Minibinder design against a Marinimicrobia cohesin domain

A tyrosine stands out at this site, set among strands that also carry a phenylalanine and several isoleucines, with charged residues around the edges. The target is a cohesin domain-containing protein from a Marinimicrobia bacterium, and the binder is a helical miniprotein of 64 residues. Every structure and binding effect here is computed, and none is measured by experiment.

Target sequence: MDLEPPALFFHPQEIQTNLDSSFSVQLYGLKLKSTAAAHLDIRYDWGSVQIDSVVADTFFQSENNPIQIVIDEEGTLDIFIYLLPDTELDQNDGGTWSLATIYMHPVSTGESELLYGENTRLRDANNDSVVVKSFGSGYINVE

Starting binder: MVNLKVLFARFEKLSLRSVESVYDRFEDLVIESKRESKIADEILEYLKDLVKEKRREARRRNGQ

This is the structural model for those sequences.
Amino acid sequence: MDLEPPALFFHPQEIQTNLDSSFSVQLYGLKLKSTAAAHLDIRYDWGSVQIDSVVADTFFQSENNPIQIVIDEEGTLDIFIYLLPDTELDQNDGGTWSLATIYMHPVSTGESELLYGENTRLRDANNDSVVVKSFGSGYINVE
Amino acid sequence: MVNLKVLFARFEKLSLRSVESVYDRFEDLVIESKRESKIADEILEYLKDLVKEKRREARRRNGQ
Repeated sequence: MDLEPPALFFHPQEIQTNLDSSFSVQLYGLKLKSTAAAHLDIRYDWGSVQIDSVVADTFFQSENNPIQIVIDEEGTLDIFIYLLPDTELDQNDGGTWSLATIYMHPVSTGESELLYGENTRLRDANNDSVVVKSFGSGYINVE
Repeated sequence: MVNLKVLFARFEKLSLRSVESVYDRFEDLVIESKRESKIADEILEYLKDLVKEKRREARRRNGQ
């Protein structure tokens, strides 16, 4: 995994599961600058796996819970996360952080991918773009 | 799927400053998306109306 930072990717990158096993995947950021708003445009194979829930993670952790808007339209999962204006930004831009966790379940055997779609955008506290130079894909095999 | 009832209830409890911030940021991200979503549009309309309502309330509190 040789992603040029700042990067977004999936953790774990490869998932082996079966039809009776729900699983989760984390949306990981590598060396992201301070971020106050995000649109995570996640593409998945609706015929293979389906979304159960999404939870904002440590990158957006604060005493004031972030606003989370999750729109799932059969193969396109739009995750919007917003820190409230009074939220203290304590994001370590030198590290690796989980932005959110997606809980999923398989509905058909086979292989499929998780992708960051073209509408993925991050914004800082001034609503200026936060650079993401590379995106890593995820892989799911359902036996 | 988004639970609009829970989401809108959360919005109602926010301060004017917070609702304005959420509206502006969500609108910007939705506008930049090349994909249209009726759910996103419904959320934006709710936020827009809520901002107007909270602005009206704030003016009343200031004795205007």

Trial 1. Lys34→Gln changes a binder loop residue whose backbone hydrogen-bonds to the target's Asn119. With this swap, the binder is predicted to hold the target about as firmly. Gln34 makes no lasting contact, and neighboring Ser33 also loses its hydrogen bond to Asn119, which suggests these bonds contribute little. The starting design stays.

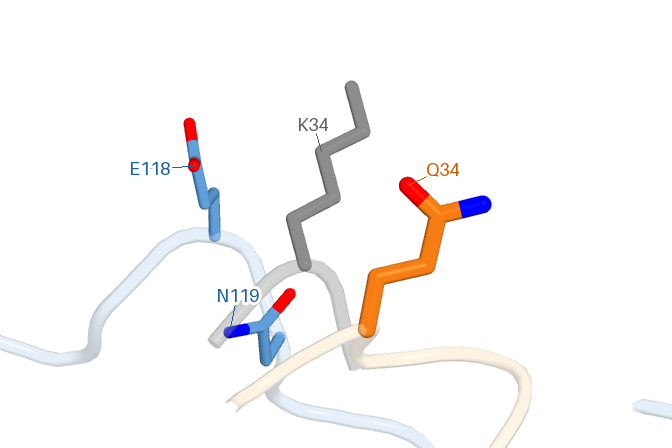
Lys34→Gln near the target's Glu118 and Asn119, with the old side chain gray, the new one orange and target residues blue. The close-ups each come from a single predicted structure, whose polar contacts are dashed; only those that persist from model to model count as bonds in the text.

Trial 2. Glu32→Asp shortens an acid in the binder's second helix that forms salt bridges with the target's Arg121 and Arg123. Binding-wise, the variant is predicted to be essentially unchanged. Asp32 pairs only with Arg123, apparently enough at this positively charged patch. Glu32 is retained.

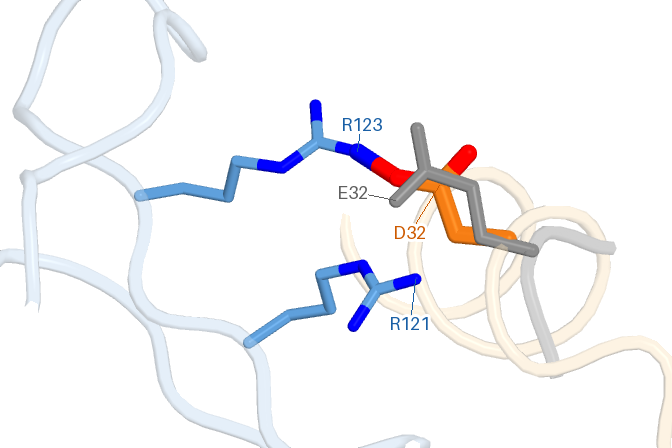
Glu32→Asp beside the target's Arg121 and Arg123.

Trial 3. Leu14→Arg replaces a residue in the loop after the binder's first helix, where it rests against the target's Ile67 and Leu84. If we introduce it, the model gives us far looser binding. The binder can no longer be placed reliably, so its contacts are unknown. A long, charged side chain probably suits this hydrophobic spot poorly, and the swap is dropped.

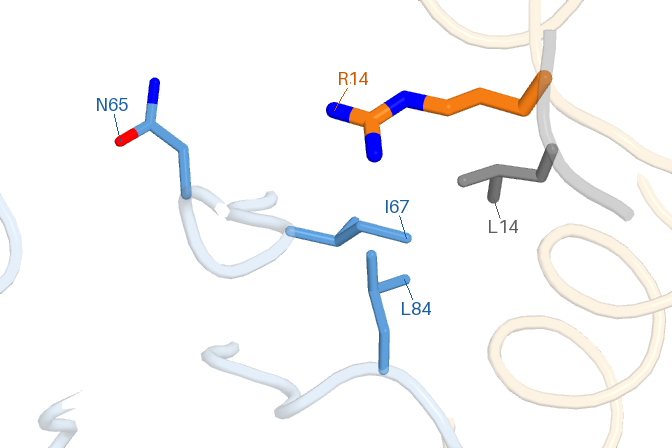
Leu14→Arg with the target's Asn65, Ile67 and Leu84.

Trial 4. Leu7→Glu alters a first-helix residue that lies against the target's Ile69. Following this swap, the binder is expected to bind more weakly. Glu7 has no consistent partner on the target, likely because a carboxylate prefers water to an isoleucine surface. Leu7 stays.

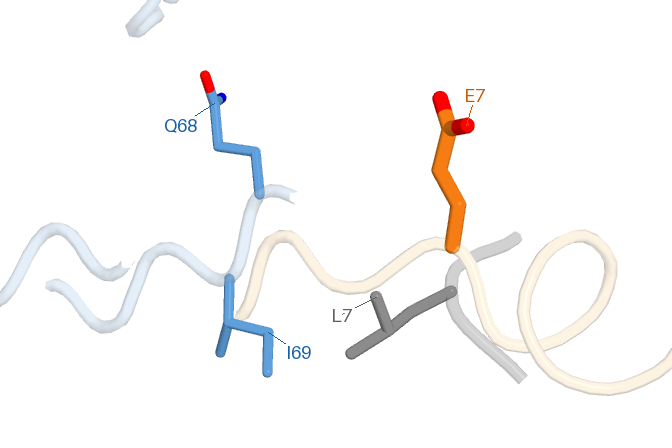
Leu7→Glu near the target's Gln68 and Ile69.

Trial 5. Leu14→Ala trims the binder side chain that meets the target's Ile67 and Leu84. The variant's predicted grip is looser than before. Ala14 falls out of regular contact, and the binder's Arg25 loses a hydrogen bond to the target's Asp124 backbone. Taken with the arginine result, this suggests position 14 needs both reach and nonpolar character, so leucine remains.

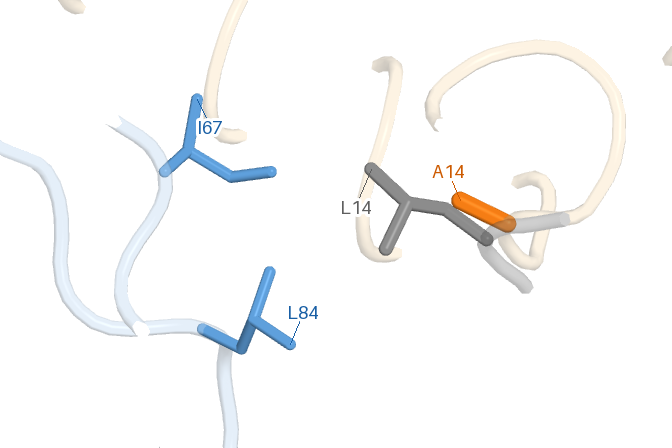
Leu14→Ala facing the target's Ile67 and Leu84.

Trial 6. Arg35→Gln removes a binder loop charge that pairs with the target's Asp41 and Asp78, leans on Thr76 and sits near the like-charged Arg43. With glutamine here, the modelled binder holds on about as firmly. Gln35 hydrogen-bonds to Arg43, so the lost salt bridges may be offset by turning a repulsion into an attraction. The swap is not kept.

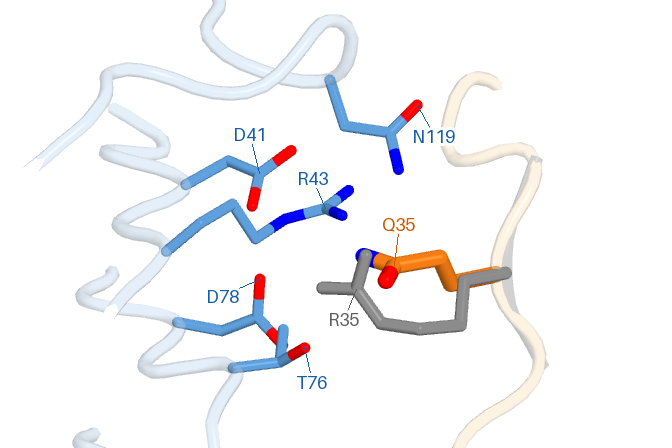
Arg35→Gln among the target's Asp41, Arg43, Thr76 and Asp78.

Trial 7. Ser21→Asp puts an acid in the binder's second helix, where serine touches the target's Pro85. In predicted binding, the variant is improved. Asp21 still touches Pro85, while the binder's Arg17 and Val22 lose their packing against Pro85 and Ile67, respectively. These contacts do not explain the gain. The variant becomes the best design so far.

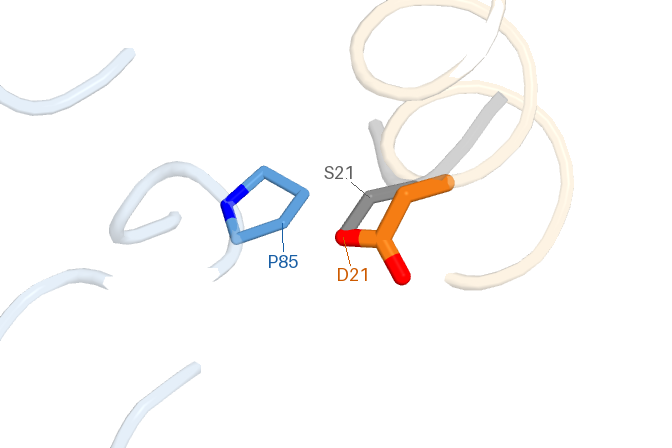
Ser21→Asp next to the target's Pro85.

Trial 8. Ile43→Thr changes a residue of the binder's third helix that presses against the target's Ile69. If we make this swap, we can expect much looser binding. No trustworthy arrangement of the complex emerges. The smaller, more polar threonine may cover Ile69 poorly or unsettle the binder's own core. Isoleucine stays.

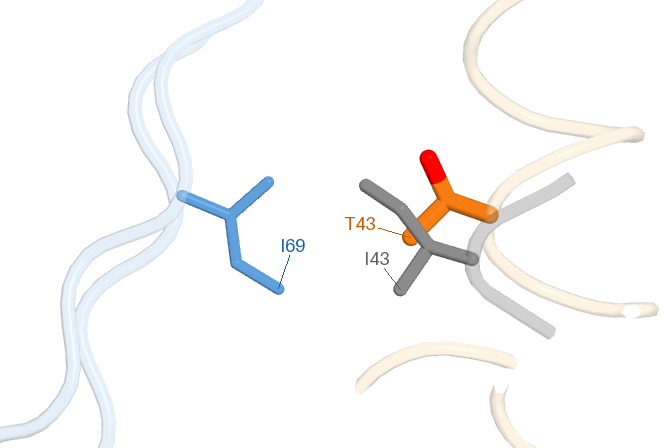
Ile43→Thr opposite the target's Ile69.

Trial 9. Ile39→Tyr enlarges another of the binder's third-helix residues, which contacts the target's Ile71. Following the change, the binder is predicted to bind more weakly than the best design so far. Tyr39 reaches Ile71 and Glu73, but the binder's Val2 loses its backbone bond to the target's Val70, and first-helix contacts rearrange. The bulky ring may nudge the binder out of position, and it is not carried forward.

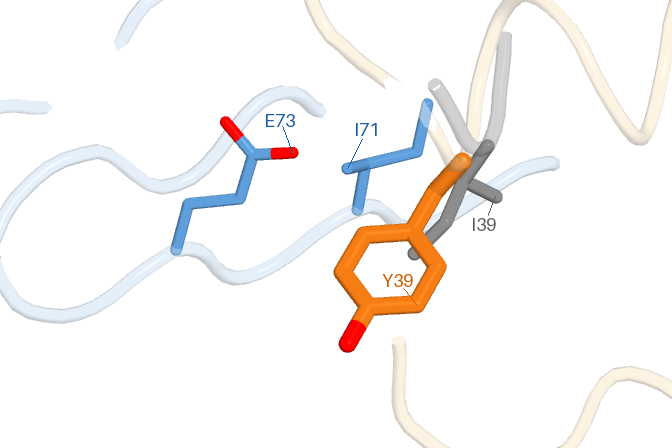
Ile39→Tyr with the target's Ile71 and Glu73.

Trial 10. Phe26→Ser removes a ring in the binder's second helix that covers the target's Ile69 and Phe80. The computed grip is hardly tighter or looser than before. Ser26 instead touches the target's Tyr82 and hydrogen-bonds to it, which may compensate for the lost hydrophobic contact. Phe26 is retained.

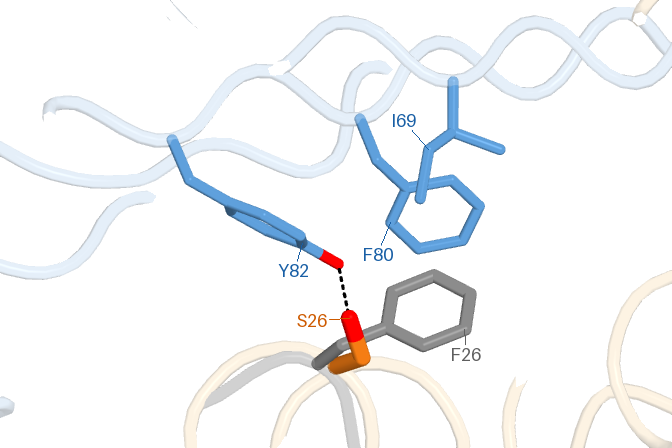
Phe26→Ser near the target's Ile69, Phe80 and Tyr82.

Trial 11. Arg10→Met replaces a first-helix residue that hydrogen-bonds to the backbone of the target's Asn65 and Pro66 and lies along Asn65 and Ile67. With methionine, the binder is predicted to hold the target less firmly. Met10 keeps only the Ile67 contact, and the binder's Leu14 leaves the target's Leu84. Arginine's hydrogen bond donors probably secure this target loop, so Arg10 stays.

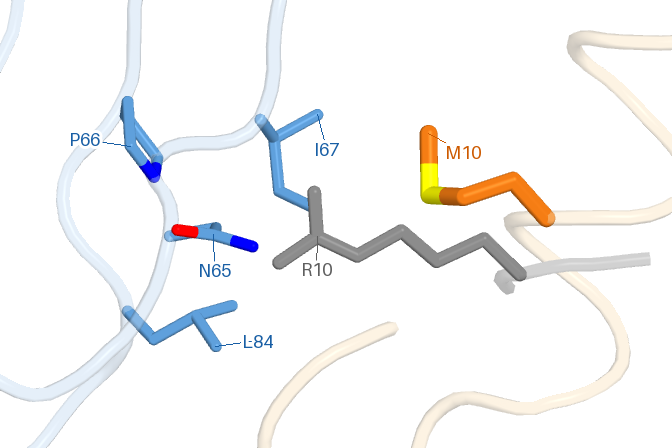
Arg10→Met beside the target's Asn65, Pro66 and Ile67.

Trial 12. Arg25→His changes a second-helix residue that now rests on the target's Tyr82 and Asn127. Binding-wise, the prediction is an improvement. His25 keeps those contacts, adds the target's Ala37 and hydrogen-bonds to the Asp124 backbone. A compact polar ring may fit here better than a flexible cation, particularly with the target's Arg123 nearby. The swap joins Asp21 in the best design so far.

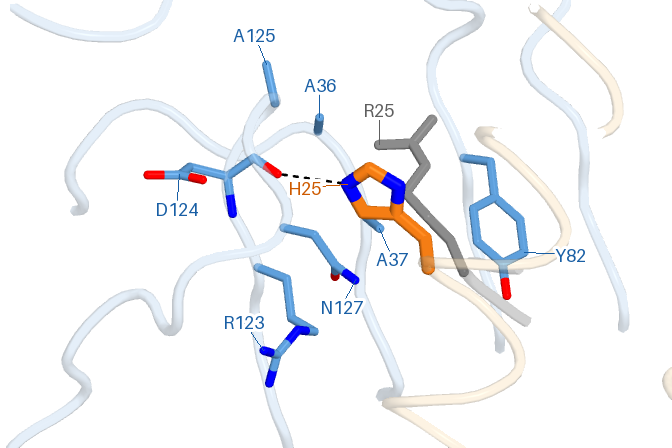
Arg25→His among the target's Ala37, Tyr82, Asp124 and Asn127.

Trial 13. Arg10→Phe puts an aromatic ring in place of the binder side chain that bonds to the target's Asn65 and Pro66 backbone and lies against Ile67. If we introduce it, what the prediction shows is far looser binding. Like methionine, Phe10 touches Ile67 but cannot supply the hydrogen bonds. Its rigid bulk might account for the larger loss, though the contacts do not establish that. Arg10 remains.

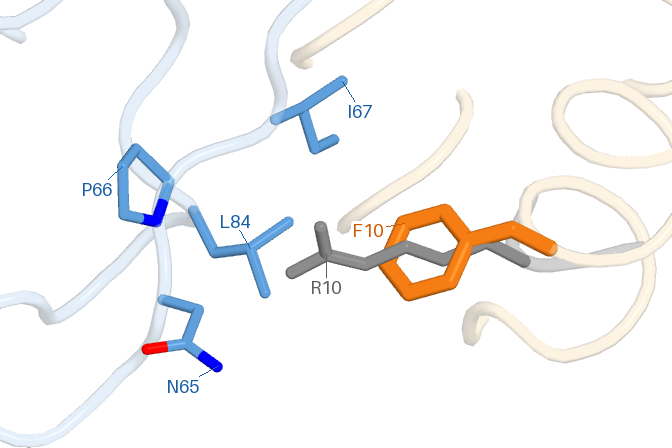
Arg10→Phe with the target's Asn65, Pro66 and Ile67.

Trial 14. Phe26→His alters the binder residue that now contacts the target's Ile69, Phe80 and Tyr82, with its backbone hydrogen-bonded to Tyr82. Following this swap, the binder is expected to bind more strongly. His26 gives up Ile69 but stays against Phe80 and Tyr82 and hydrogen-bonds to the tyrosine, while neighboring His25 shifts its hydrogen bond from the target's Asp124 to Asn127. Histidine plausibly combines the ring packing of phenylalanine with the polar contact of serine. It is carried forward.

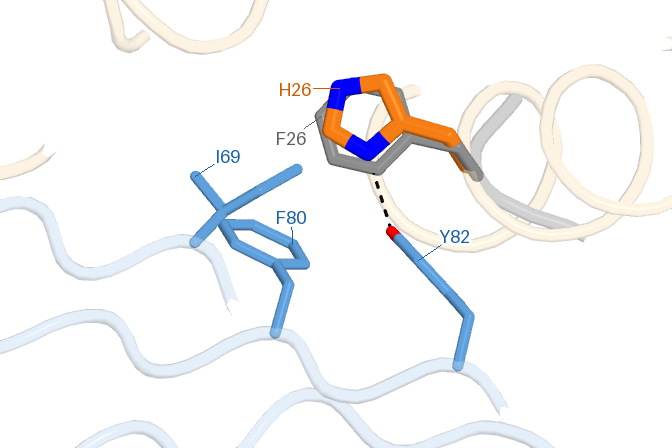
Phe26→His near the target's Ile69, Phe80 and Tyr82.

Trial 15. Leu7→Ile reshapes the binder side chain that lies on the target's Ile69. The variant's modelled grip is much the same as before. Ile7 preserves the contact that glutamate lost, suggesting that hydrophobicity matters more here than branching. Leu7 is retained.

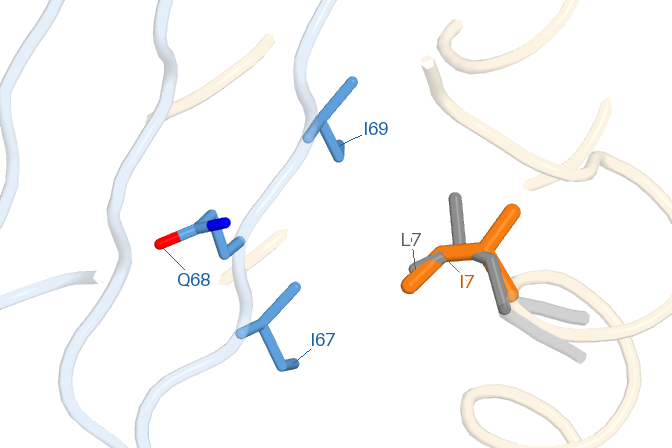
Leu7→Ile beside the target's Ile67, Gln68 and Ile69.

Trial 16. Glu32→Asp returns on the updated binder, where glutamate still pairs with the target's Arg121 and Arg123. With aspartate, the binder is predicted to hold on about as firmly. Asp32 forms a salt bridge with Arg123 and merely touches Arg121, so either acid seems adequate. Glu32 stays.

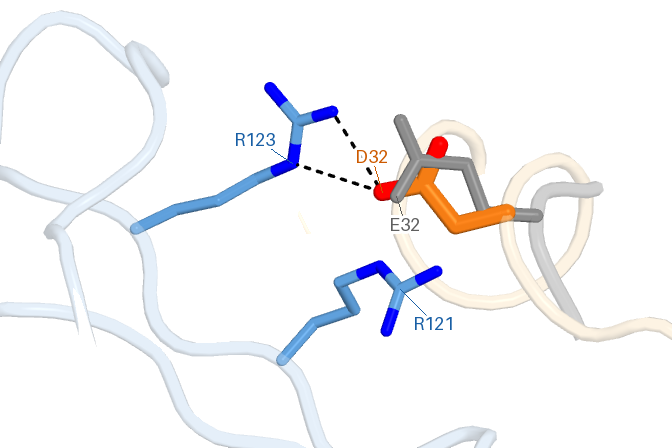
Glu32→Asp with the target's Arg121 and Arg123.

The best design overall comes from trial 14 and carries Ser21→Asp + Arg25→His + Phe26→His. It is predicted to bind far better than the starting design, with a confidently modelled interface.

Final binder: MVNLKVLFARFEKLSLRSVEDVYDHHEDLVIESKRESKIADEILEYLKDLVKEKRREARRRNGQ

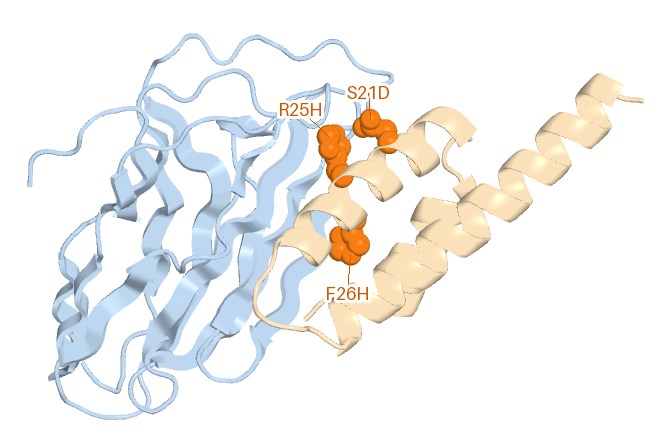
The whole final complex, with the target pale blue, the binder pale orange and the side chains that differ from the start as orange spheres.

Around the target's Tyr82, the predictions favor compact rings that can both pack and hydrogen-bond, namely histidines at binder positions 25 and 26. They also favor aspartate over serine at 21, for unclear reasons. The target's Ile67, Ile69, Ile71 and Leu84 call for aliphatic partners: leucine or isoleucine at 7, leucine at 14, and isoleucine at 39 and 43. Arginine is preferred at 10, where it can bond to the target's loop backbone. Binder positions 32, 34 and 35 appear more forgiving, accepting aspartate at the first and glutamine at the others. The models argue against charge at 7 or 14, smaller side chains at 14 or 43, a bulky ring at 39, and a purely nonpolar residue at 10.